# How a minibinder meets a membrane protease: an interface taught one mutation at a time

The target was a CPBP family intramembrane metalloprotease from Ligilactobacillus, a membrane-embedded enzyme. The sequence used may be only one domain of it.

Target sequence: MKKKLQLNSLIILSVYCGTMTLTPLLWMIFKNAWYYPVVTVLELIGCGTMLYLAHKFSFKDRFLRTSKKLALRQEIYYIIFGTLALILWQWLSSYIERALLGQPSYSANTGYLLTVLTKYPYYLVNIVILAPIMEEFVFRKALFANLSSVIDPIGAALASSLLFSFAHQDGHYLTYAGIGLVLCFLYAKTGRLRITILAHSLMNLLIIISAW

The binder was a 73-residue minibinder with three helices and a loop-like tail at its C-terminal end.

Starting binder sequence: QSPFELLAFALDKVLNSDDDDEEAQREVAVAMMLAVLGAAGWAHKEPPEIAKEFFGEEKVEKTSKDKGKHAIA

Modelled complex:
């Protein structure tokens, strides 16, 4: 039981680590306009490999196993209100970080990605689709859900969310940690990774739309 | 330690421990988390610098200040 959950996590993480560690090597080779096309292909392959292997070696975690079957209307409800919770948290955490913690009123990661999109608009696929898929498999399935049966669920949620925050290296640690916690809660309530993926993707898409 | 050495350690612990070995389970969890941090650290060495090099530091900073009010995750 626990071994199969841990093996599912290790498969997901191996694909993630393989994909992410190749990125700086590609930069060292391509230090130019070819970098973003090549990274896009790498992330397509990484995401596709993750989807295939995570499905082939799937094992139900505690949240999926105990979850109710959801009607399509209920899934849409969770996606919409999950996305609204993420956006509300963005507003609240932005205020706290600016007013109380002295952080800049902007995210450098967001600025970087928007700058990339001006020249490489197909990178929108990476931001809205590929990254949310891979990140939800890593942080919600492999690190939160699978490890919730090994360590306590609250501890797993905190650890996964802090890790998600540190992995973005944007200095807005409260904002990203809260995003992680909302997504962990959404997974705990639904047992459905597709719901957290779609809420995550929709949040990223709405942020990009609002910035144009 | 590389992320792959950590994942190999975690795999060895999973294959050679019992399901009720709570210490081994915690060691696997920690190794997995450290592997993710290591991989993310490697990936993030390049993206901001690449954008600054390719588009100019001033443009990247201006876009961040003008349009970067929310976190993309």
């Amino acid at each position: 039981m626990k071994k199969k959950l841990q093996l599912n996590s290790l498969i997901i993480l191996s694909v993630y680590c393989g994909t992410m560690t190749l990125t700086p090597l590609l930069w060292m080779i391509f230090k130019n306009a070819w970098y973003y096309p090549v990274v896009t292909v790498l992330e397509l392959i990484g995401c596709g490999t993750m989807l295939y292997l995570a499905h082939k070696f799937s094992f139900k975690d505690r949240f999926l196993r105990t979850s109710k079957k959801l009607a399509l209307r209920q899934e849409i409800y969770y996606i919409i209100f999950g996305t609204l919770a993420l956006i509300l948290w963005q507003w609240l955490s932005s205020y706290i970080e600016r007013a109380l913690l002295g952080q800049p009123s902007y995210s450098a990661n967001t600025g970087y990605l928007l700058t990339v999109l001006t020249k490489y608009p197909y990178y929108l696929v990476n931001i809205v689709i590929l990254a949310p898929i891979m990140e939800e498999f890593v942080f919600r399935k492999a690190l939160f859900a699978n490890l919730s049966s090994v360590i306590d669920p609250i501890g797993a949620a905190l650890a996964s969310s802090l890790l998600f925050s540190f992995a973005h290296q944007d200095g807005h640690y409260l904002t990203y940690a809260g995003i992680g916690l909302v997504l962990c809660f959404l997974y705990a309530k639904t047992g459905r990774l597709r719901i957290t993926i779609l809420a995550h993707s929709l949040m990223n898409l709405l942020i990009i739309i609002s910035a144009w | 330690q590389s992320p792959f050495e950590l994942l190999a350690f975690a795999l060895d612990k999973v294959l050679n421990s019992d399901d009720d070995d709570e210490e081994a389970q915690r060691e696997v969890a920690v190794a997995m988390m450290l592997a993710v941090l290591g991989a993310a650290g490697w990936a993030h060495k390049e993206p901001p610098e690449i954008a600054k090099e390719f588009f100019g530091e001033e443009k990247v900073e201006k876009t961040s200040k003008d349009k970067g009010k929310h976190a993309i995750a």

The structures and the outcomes below were all calculated from modelled interfaces; none was measured in a laboratory.

The site on the target was mostly helical and largely greasy. Its first helix offered Leu10, Leu13 and Cys17, and further along lay Trp27, Tyr35 and Tyr36. Tyr112, Leu113 and Leu114 formed a second patch, while Phe164, Tyr176 and Ile207 lined the region reached by the binder's tail. Charges were sparser, among them Lys3, Glu43 and Glu135. In the starting model, binder helices 1 and 2 lay along the target's first helix, and helix 3 and the tail reached the rest.

Each trial changed one or two residues of the best design so far, which was replaced only when a new version came out ahead in the prediction.

## The C-terminal tail

The first trial made the mutation Ala73 to Glu, at the binder's last residue. It came out level with the starting design in the prediction, so the start was kept. Ala73 had touched the target's Phe164, Tyr176, Ile179 and His200, with backbone hydrogen bonds to His200 and Asn204. Glu73 touched Glu135 and His168 instead. Its negative charge near Glu135 was probably unfavorable, though any cost was too small to show.

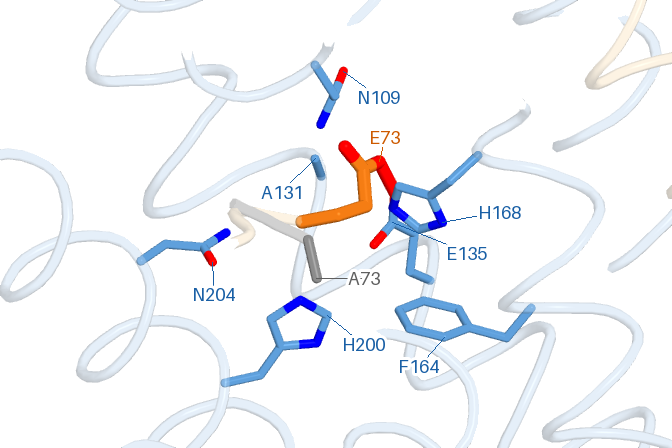
Ala73 to Glu, with the old side chain in gray, the new one in orange and target residues including Glu135, His168 and His200 in blue. Only one of the repeated predictions is pictured each time, with dashes for its possible hydrogen bonds; the text counts only contacts that most of the models share.

## The first helix

The next trial changed Leu11 to Met, in binder helix 1. The prediction put it level, and the best design so far stayed as it was. Leu11 had rested against the target's Leu10; Met11 kept that contact and added Leu7. One flexible, greasy side chain had replaced another, which likely explains the small effect.

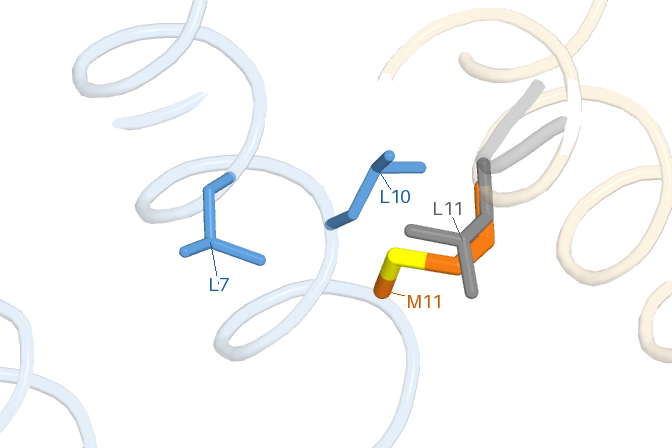
Leu11 to Met, beside the target's Leu7 and Leu10.

Two mutations followed together: Leu7 to Trp in helix 1, and Ile50 to His in helix 2. The pair came out no different in the prediction and was not carried forward. Trp7 held on to the target's Leu13 and Ser14, gave up Cys17, and gained Leu10, including a side-chain hydrogen bond to its backbone. His50 kept Trp27 but lost Tyr35 and Tyr36. Gains at one position may have offset losses at the other, but the pair cannot show this.

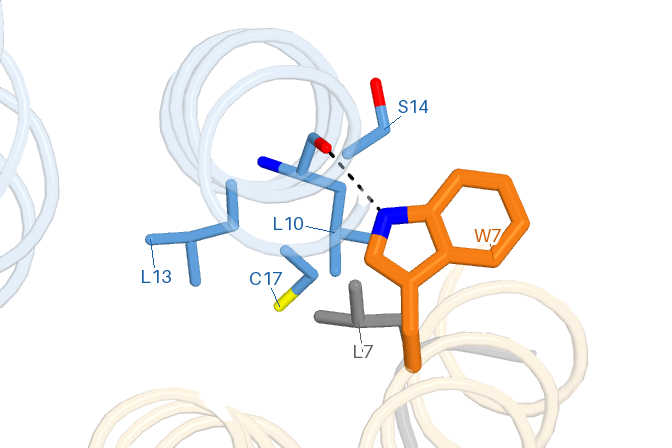
Leu7 to Trp, near the target's Leu10, Leu13, Ser14 and Cys17.

## The middle of helix 2 and the tail loop

Ala35 to Glu, in the middle of helix 2, was then paired with Gly68 to Tyr, in the loop after helix 3. The double mutant came out behind in the prediction, and the best design so far was retained. Ala35 had sat close to the target's Cys17 with hardly any contact; Glu35 pressed against it. Tyr68 preserved the backbone hydrogen bond to Ser107 and added Thr110, Gly111, Leu114 and Ala211. More contact therefore did not bring a better prediction. Both new side chains were much larger than the old ones, so crowding is a possible reason, but the blame cannot be divided.

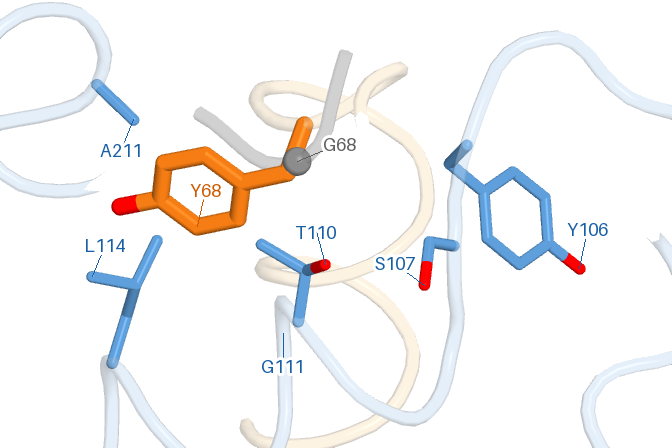
Gly68 to Tyr, among the target's Ser107, Thr110, Gly111, Leu114 and Ala211.

Ile72 to Met, near the end of the tail, was tried alone. It finished level in the prediction and was set aside. Ile72 had filled a greasy site formed by the target's Leu113, Ile207 and Ile208, with backbone hydrogen bonds to Asn109, Thr110 and Tyr176. Met72 kept all of these and reached Leu114 as well. Since both side chains are greasy, the near-equal result is unsurprising.

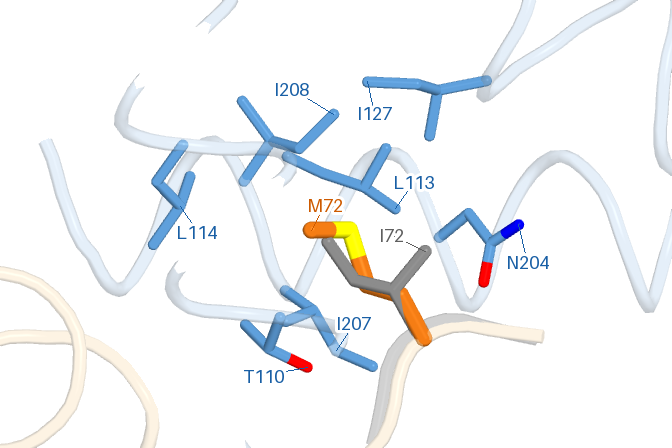
Ile72 to Met, with the target's Leu113, Leu114, Ile207 and Ile208.

In helix 2, Met32 was changed to His. The prediction again showed no real difference, so Met32 remained. It had touched the target's Ser9, Leu10, Leu13 and Leu147; His32 lost only Leu147. A more polar ring in a greasy setting might have been expected to cost something, but most of the contact survived, which may be why it did not.

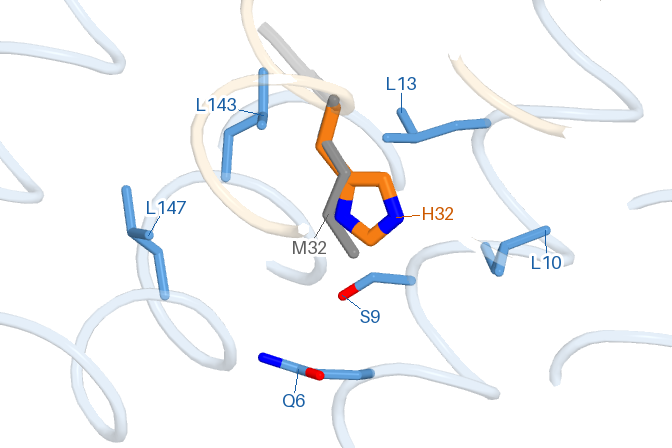
Met32 to His, facing the target's Ser9, Leu10, Leu13 and Leu147.

The tail was revisited with His70 to Pro. This came out level in the prediction, and His70 stayed. His70 had touched the target's Trp91 and Ile207, while its backbone bonded to Thr110. Pro70 lost Trp91 but kept the other two. The surviving backbone bond may have mattered more here than the side chain.

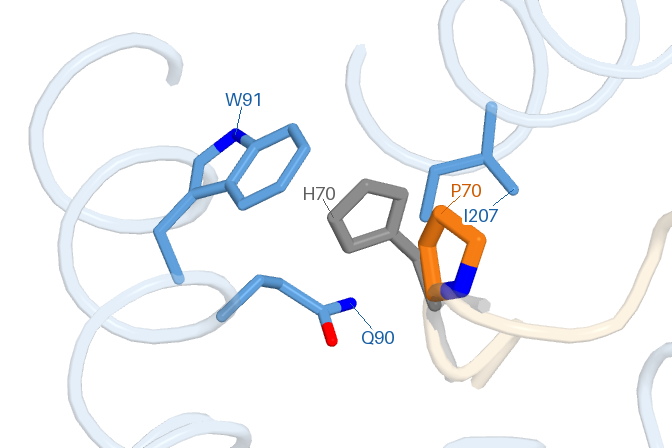
His70 to Pro, near the target's Trp91 and Ile207.

## Helix 1 again, helix 3 and the tail

Leu7 to Lys, in helix 1, was combined with Gly68 to Asp, in the loop. The pair came out far behind in the prediction and was dropped. Leu7 had touched the target's Leu13, Ser14 and Cys17; Lys7 kept only Ser14. Asp68 replaced the backbone bond to Ser107 with a side-chain hydrogen bond to Ser105. Phe4 also lost Cys17. A positive charge suits a greasy site poorly, a plausible part of the loss, but Asp68 may have contributed too.

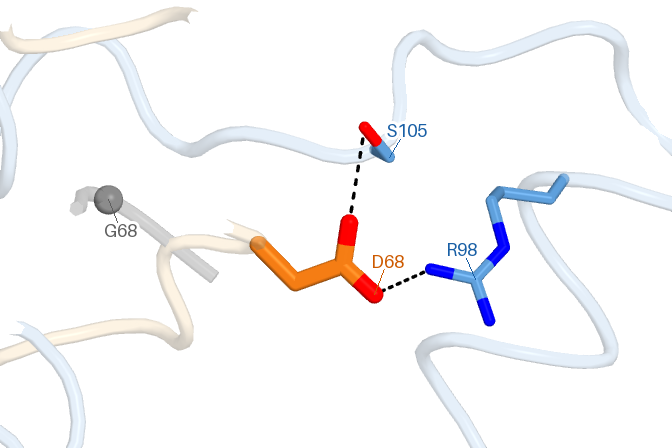
Gly68 to Asp, with the old binder laid onto the new pose and the target's Ser105 and Arg98 shown.

Thr63 to Val, in helix 3, was made alone. It came out ahead in the prediction and became the best design so far. Thr63 had touched the target's Gly111; Val63 kept that contact and added Leu114. The two side chains are similar in size, but valine swaps a hydroxyl for a methyl group, which probably suited the greasy neighbor better. Nearby, Pro48 and Val60 also gained contact with Tyr112.

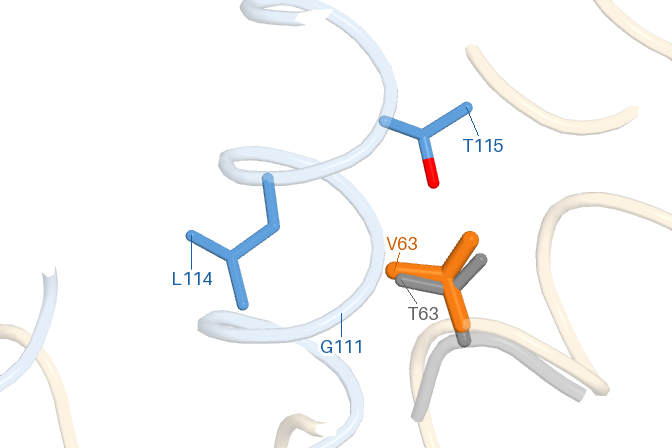
Thr63 to Val, beside the target's Gly111 and Leu114.

With Val63 in place, His70 was changed to Phe. The prediction called it level, so His70 was kept for the time being. In this background His70 touched only Ile207 through its side chain. Phe70 added the target's Gln90 and Trp91 and kept the backbone bond to Thr110. The extra aromatic contact was perhaps too modest to register, and Pro48 lost its touch on Tyr112.

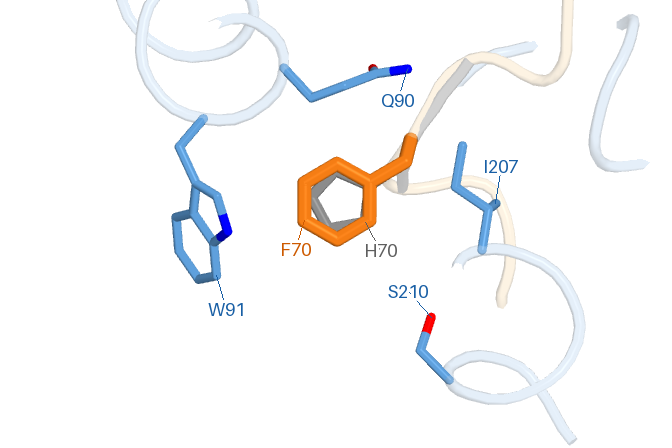
His70 to Phe, near the target's Gln90, Trp91 and Ile207.

## The far half of helix 2 and its neighbors

Phe54 to Val, toward the end of helix 2, came out level in the prediction and was not adopted. Phe54 had touched the target's Trp27, Asn32, Ala33, Tyr36 and Tyr120. The smaller Val54 lost only Tyr120. The contacts it retained probably account for the small effect.

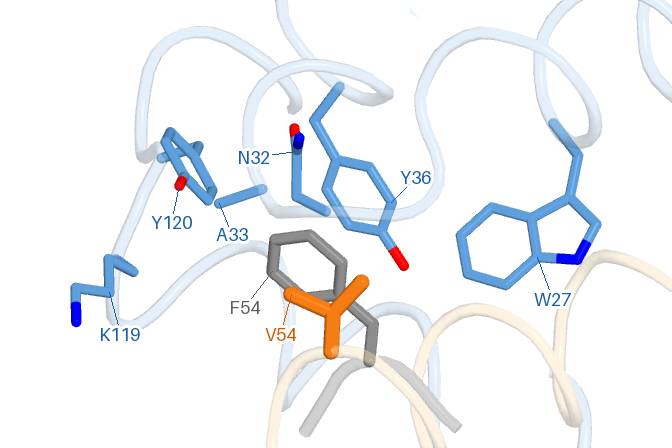
Phe54 to Val, among the target's Trp27, Ala33, Tyr36 and Tyr120.

Pro47 to Lys, in helix 2, was then joined with His70 to Phe in the tail. Together they came out ahead in the prediction, and both were carried forward with Val63. Pro47 had touched only the target's Tyr112. Lys47 kept it, added Thr23 and formed a salt bridge with Glu43. Phe70 again reached Gln90 and Trp91. Because Phe70 alone had been level, the opposite charges of Lys47 and Glu43 are a likely source of the gain, though Lys47 was never tested by itself.

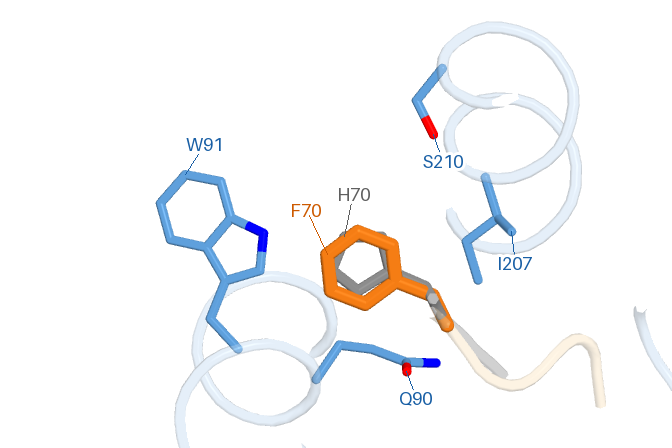
His70 to Phe in the double mutant, facing the target's Gln90, Trp91 and Ile207.

The next pair was Phe55 to Leu, late in helix 2, and Lys59 to Glu, in helix 3. It came out level in the prediction and left the best design so far unchanged. Leu55 kept the target's Thr115 and Val116 but lost Tyr36, Lys119 and Tyr120. Glu59 lost the hydrogen bond that Lys59 had made to Thr118 and most of its contact with Thr115. These losses would suggest a penalty, and the contacts do not explain its absence.

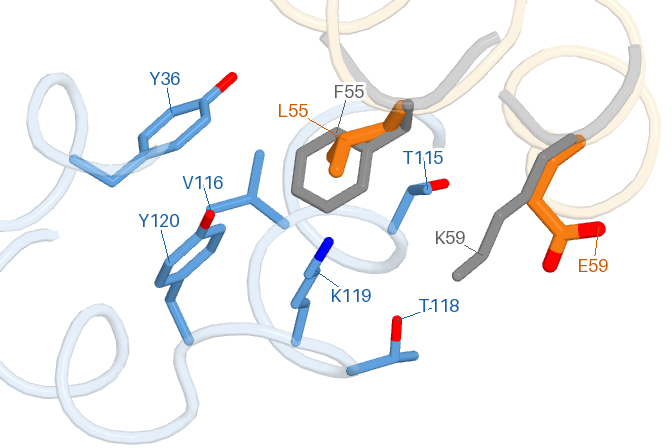
Phe55 to Leu and Lys59 to Glu, near the target's Tyr36, Val116, Thr118 and Tyr120.

Two tryptophans were introduced together in helix 2, Ala35 to Trp and Lys47 to Trp. The pair came out behind in the prediction and was rejected. Trp35 gained the target's Leu13 and Ser14 beside Cys17. Trp47 touched Met20 and Tyr112 and hydrogen-bonded to Thr23, but the salt bridge with Glu43 was gone. Phe4 also lost Cys17, Gly18 and Thr21. Losing the charge pair may have hurt, but Trp35 could equally have been responsible.

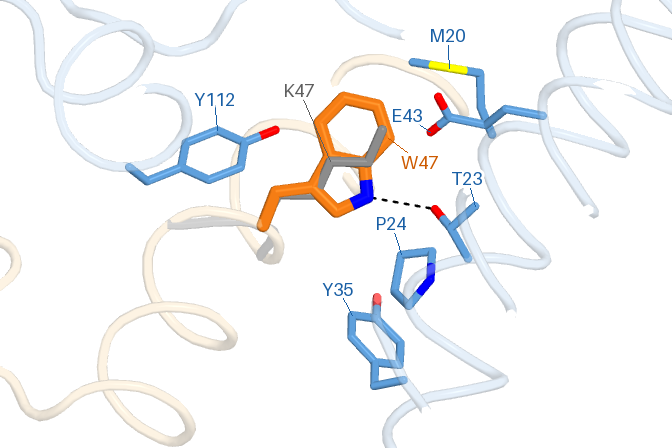
Lys47 to Trp, near the target's Met20, Thr23, Glu43 and Tyr112.

Ala40 to Phe and Phe54 to Arg, both in helix 2, were tried next. The prediction placed them level, and neither was kept. Phe40 stayed on the target's Tyr16 and added Glu135, Phe139, Ala167 and His168. Arg54 lost Ala33, kept Trp27 and Tyr36, and hydrogen-bonded to Tyr120. New contact at one site may have balanced the change at the other, though the pair leaves that open.

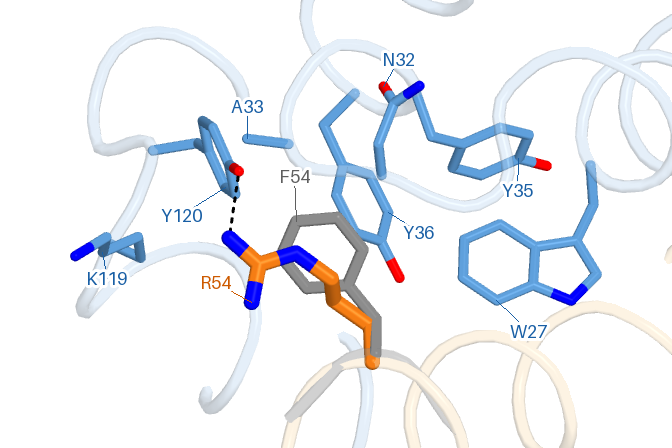
Phe54 to Arg, with the target's Trp27, Ala33, Tyr36 and Tyr120.

Glu46 to Phe, also in helix 2, came out level in the prediction, so Glu46 remained. Glu46 had touched only the target's Pro24; Phe46 added Trp27 and Met28. That greasy gain may have been offset elsewhere, since His44 lost His168 and Phe54 lost Ala33.

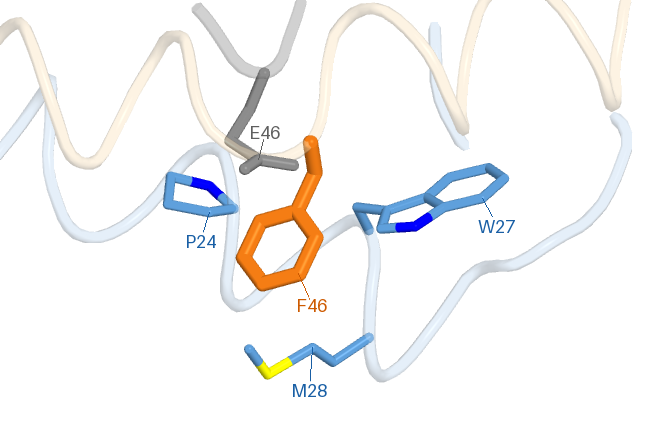
Glu46 to Phe, against the target's Pro24, Trp27 and Met28.

## The first loop and the two ends of helix 2

Asp19 to Thr, in the loop before helix 2, was paired with Ala29 to Val, early in that helix. The result was level in the prediction, and the pair was discarded. Asp19 had touched the target's Lys2 and used its side chain to hydrogen-bond to the backbone of Lys3. Thr19 made a backbone bond to Met1 instead and touched Met1 and Lys3. Val29 stayed on Leu147. A substitute set of contacts in the loop may explain the small change.

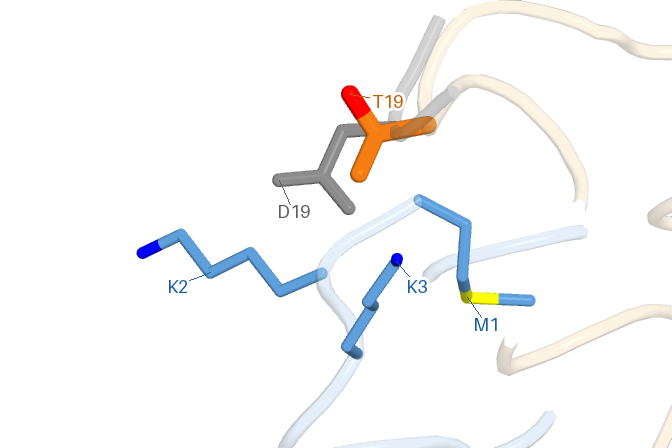
Asp19 to Thr, beside the target's Met1, Lys2 and Lys3.

The last trial changed Ala51 to Leu, in the far half of helix 2. It came out behind in the prediction, and Ala51 was kept. Both side chains touched the target's Tyr112, but with Leu51 in place Ala29 lost Leu147 and His44 lost His168. The bulkier side chain may have been too large for this spot; the contacts alone do not settle it.

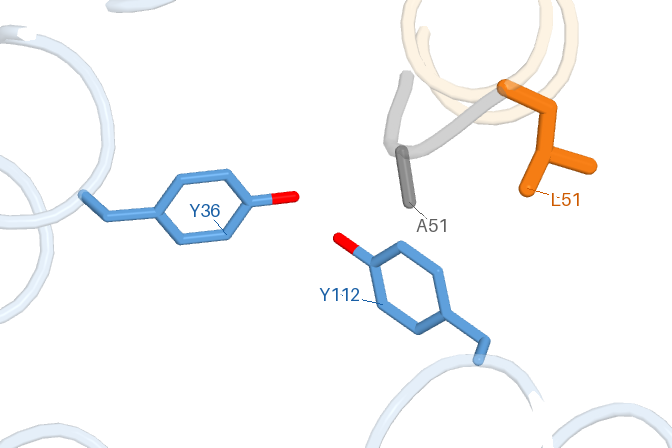
Ala51 to Leu, near the target's Tyr36 and Tyr112.

## The finished interface

The overall best design carried Thr63 to Val, Pro47 to Lys and His70 to Phe. It came out far ahead of the starting design in the prediction, with a confidently modelled interface.

Final binder sequence: QSPFELLAFALDKVLNSDDDDEEAQREVAVAMMLAVLGAAGWAHKEKPEIAKEFFGEEKVEKVSKDKGKFAIA

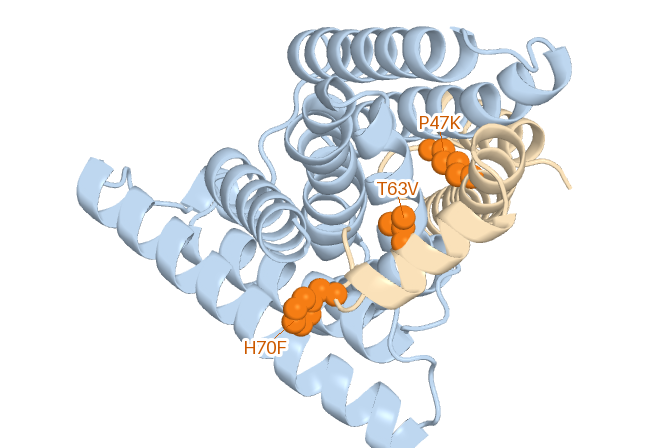
The whole final complex, with the target in pale blue, the binder in pale orange and the changed side chains as orange spheres.

## What this target wants from a binder

The predictions favor a greasy core with a few well-placed polar contacts. Position 63 gave the clearest lesson: valine was preferred to threonine beside Gly111 and Leu114. At position 47, lysine opposite Glu43 looked promising, but it was tested only with Phe70, and its replacement by tryptophan only with Trp35. Position 70 tolerated histidine, proline or phenylalanine, all with the backbone bond to Thr110 intact.

Leu7, Leu11 and Ile72 carried greasy contacts. Methionine served about as well at 11 and 72, and tryptophan at 7 was tolerated alongside His50. Lysine at 7 is best avoided, with the caution that it was tested only with Asp68. Positions 32, 46 and 54 accepted quite different side chains.

Small residues deserve respect. Leucine at 51 was unfavorable by itself, so alanine is preferred there. Larger residues at 35 and 68 appeared only in pairs that came out behind, so keeping alanine and glycine is the cautious choice, not a proven rule. Above all, added contacts did not reliably improve the prediction: a new side chain also had to suit its surroundings and leave its neighbors in place.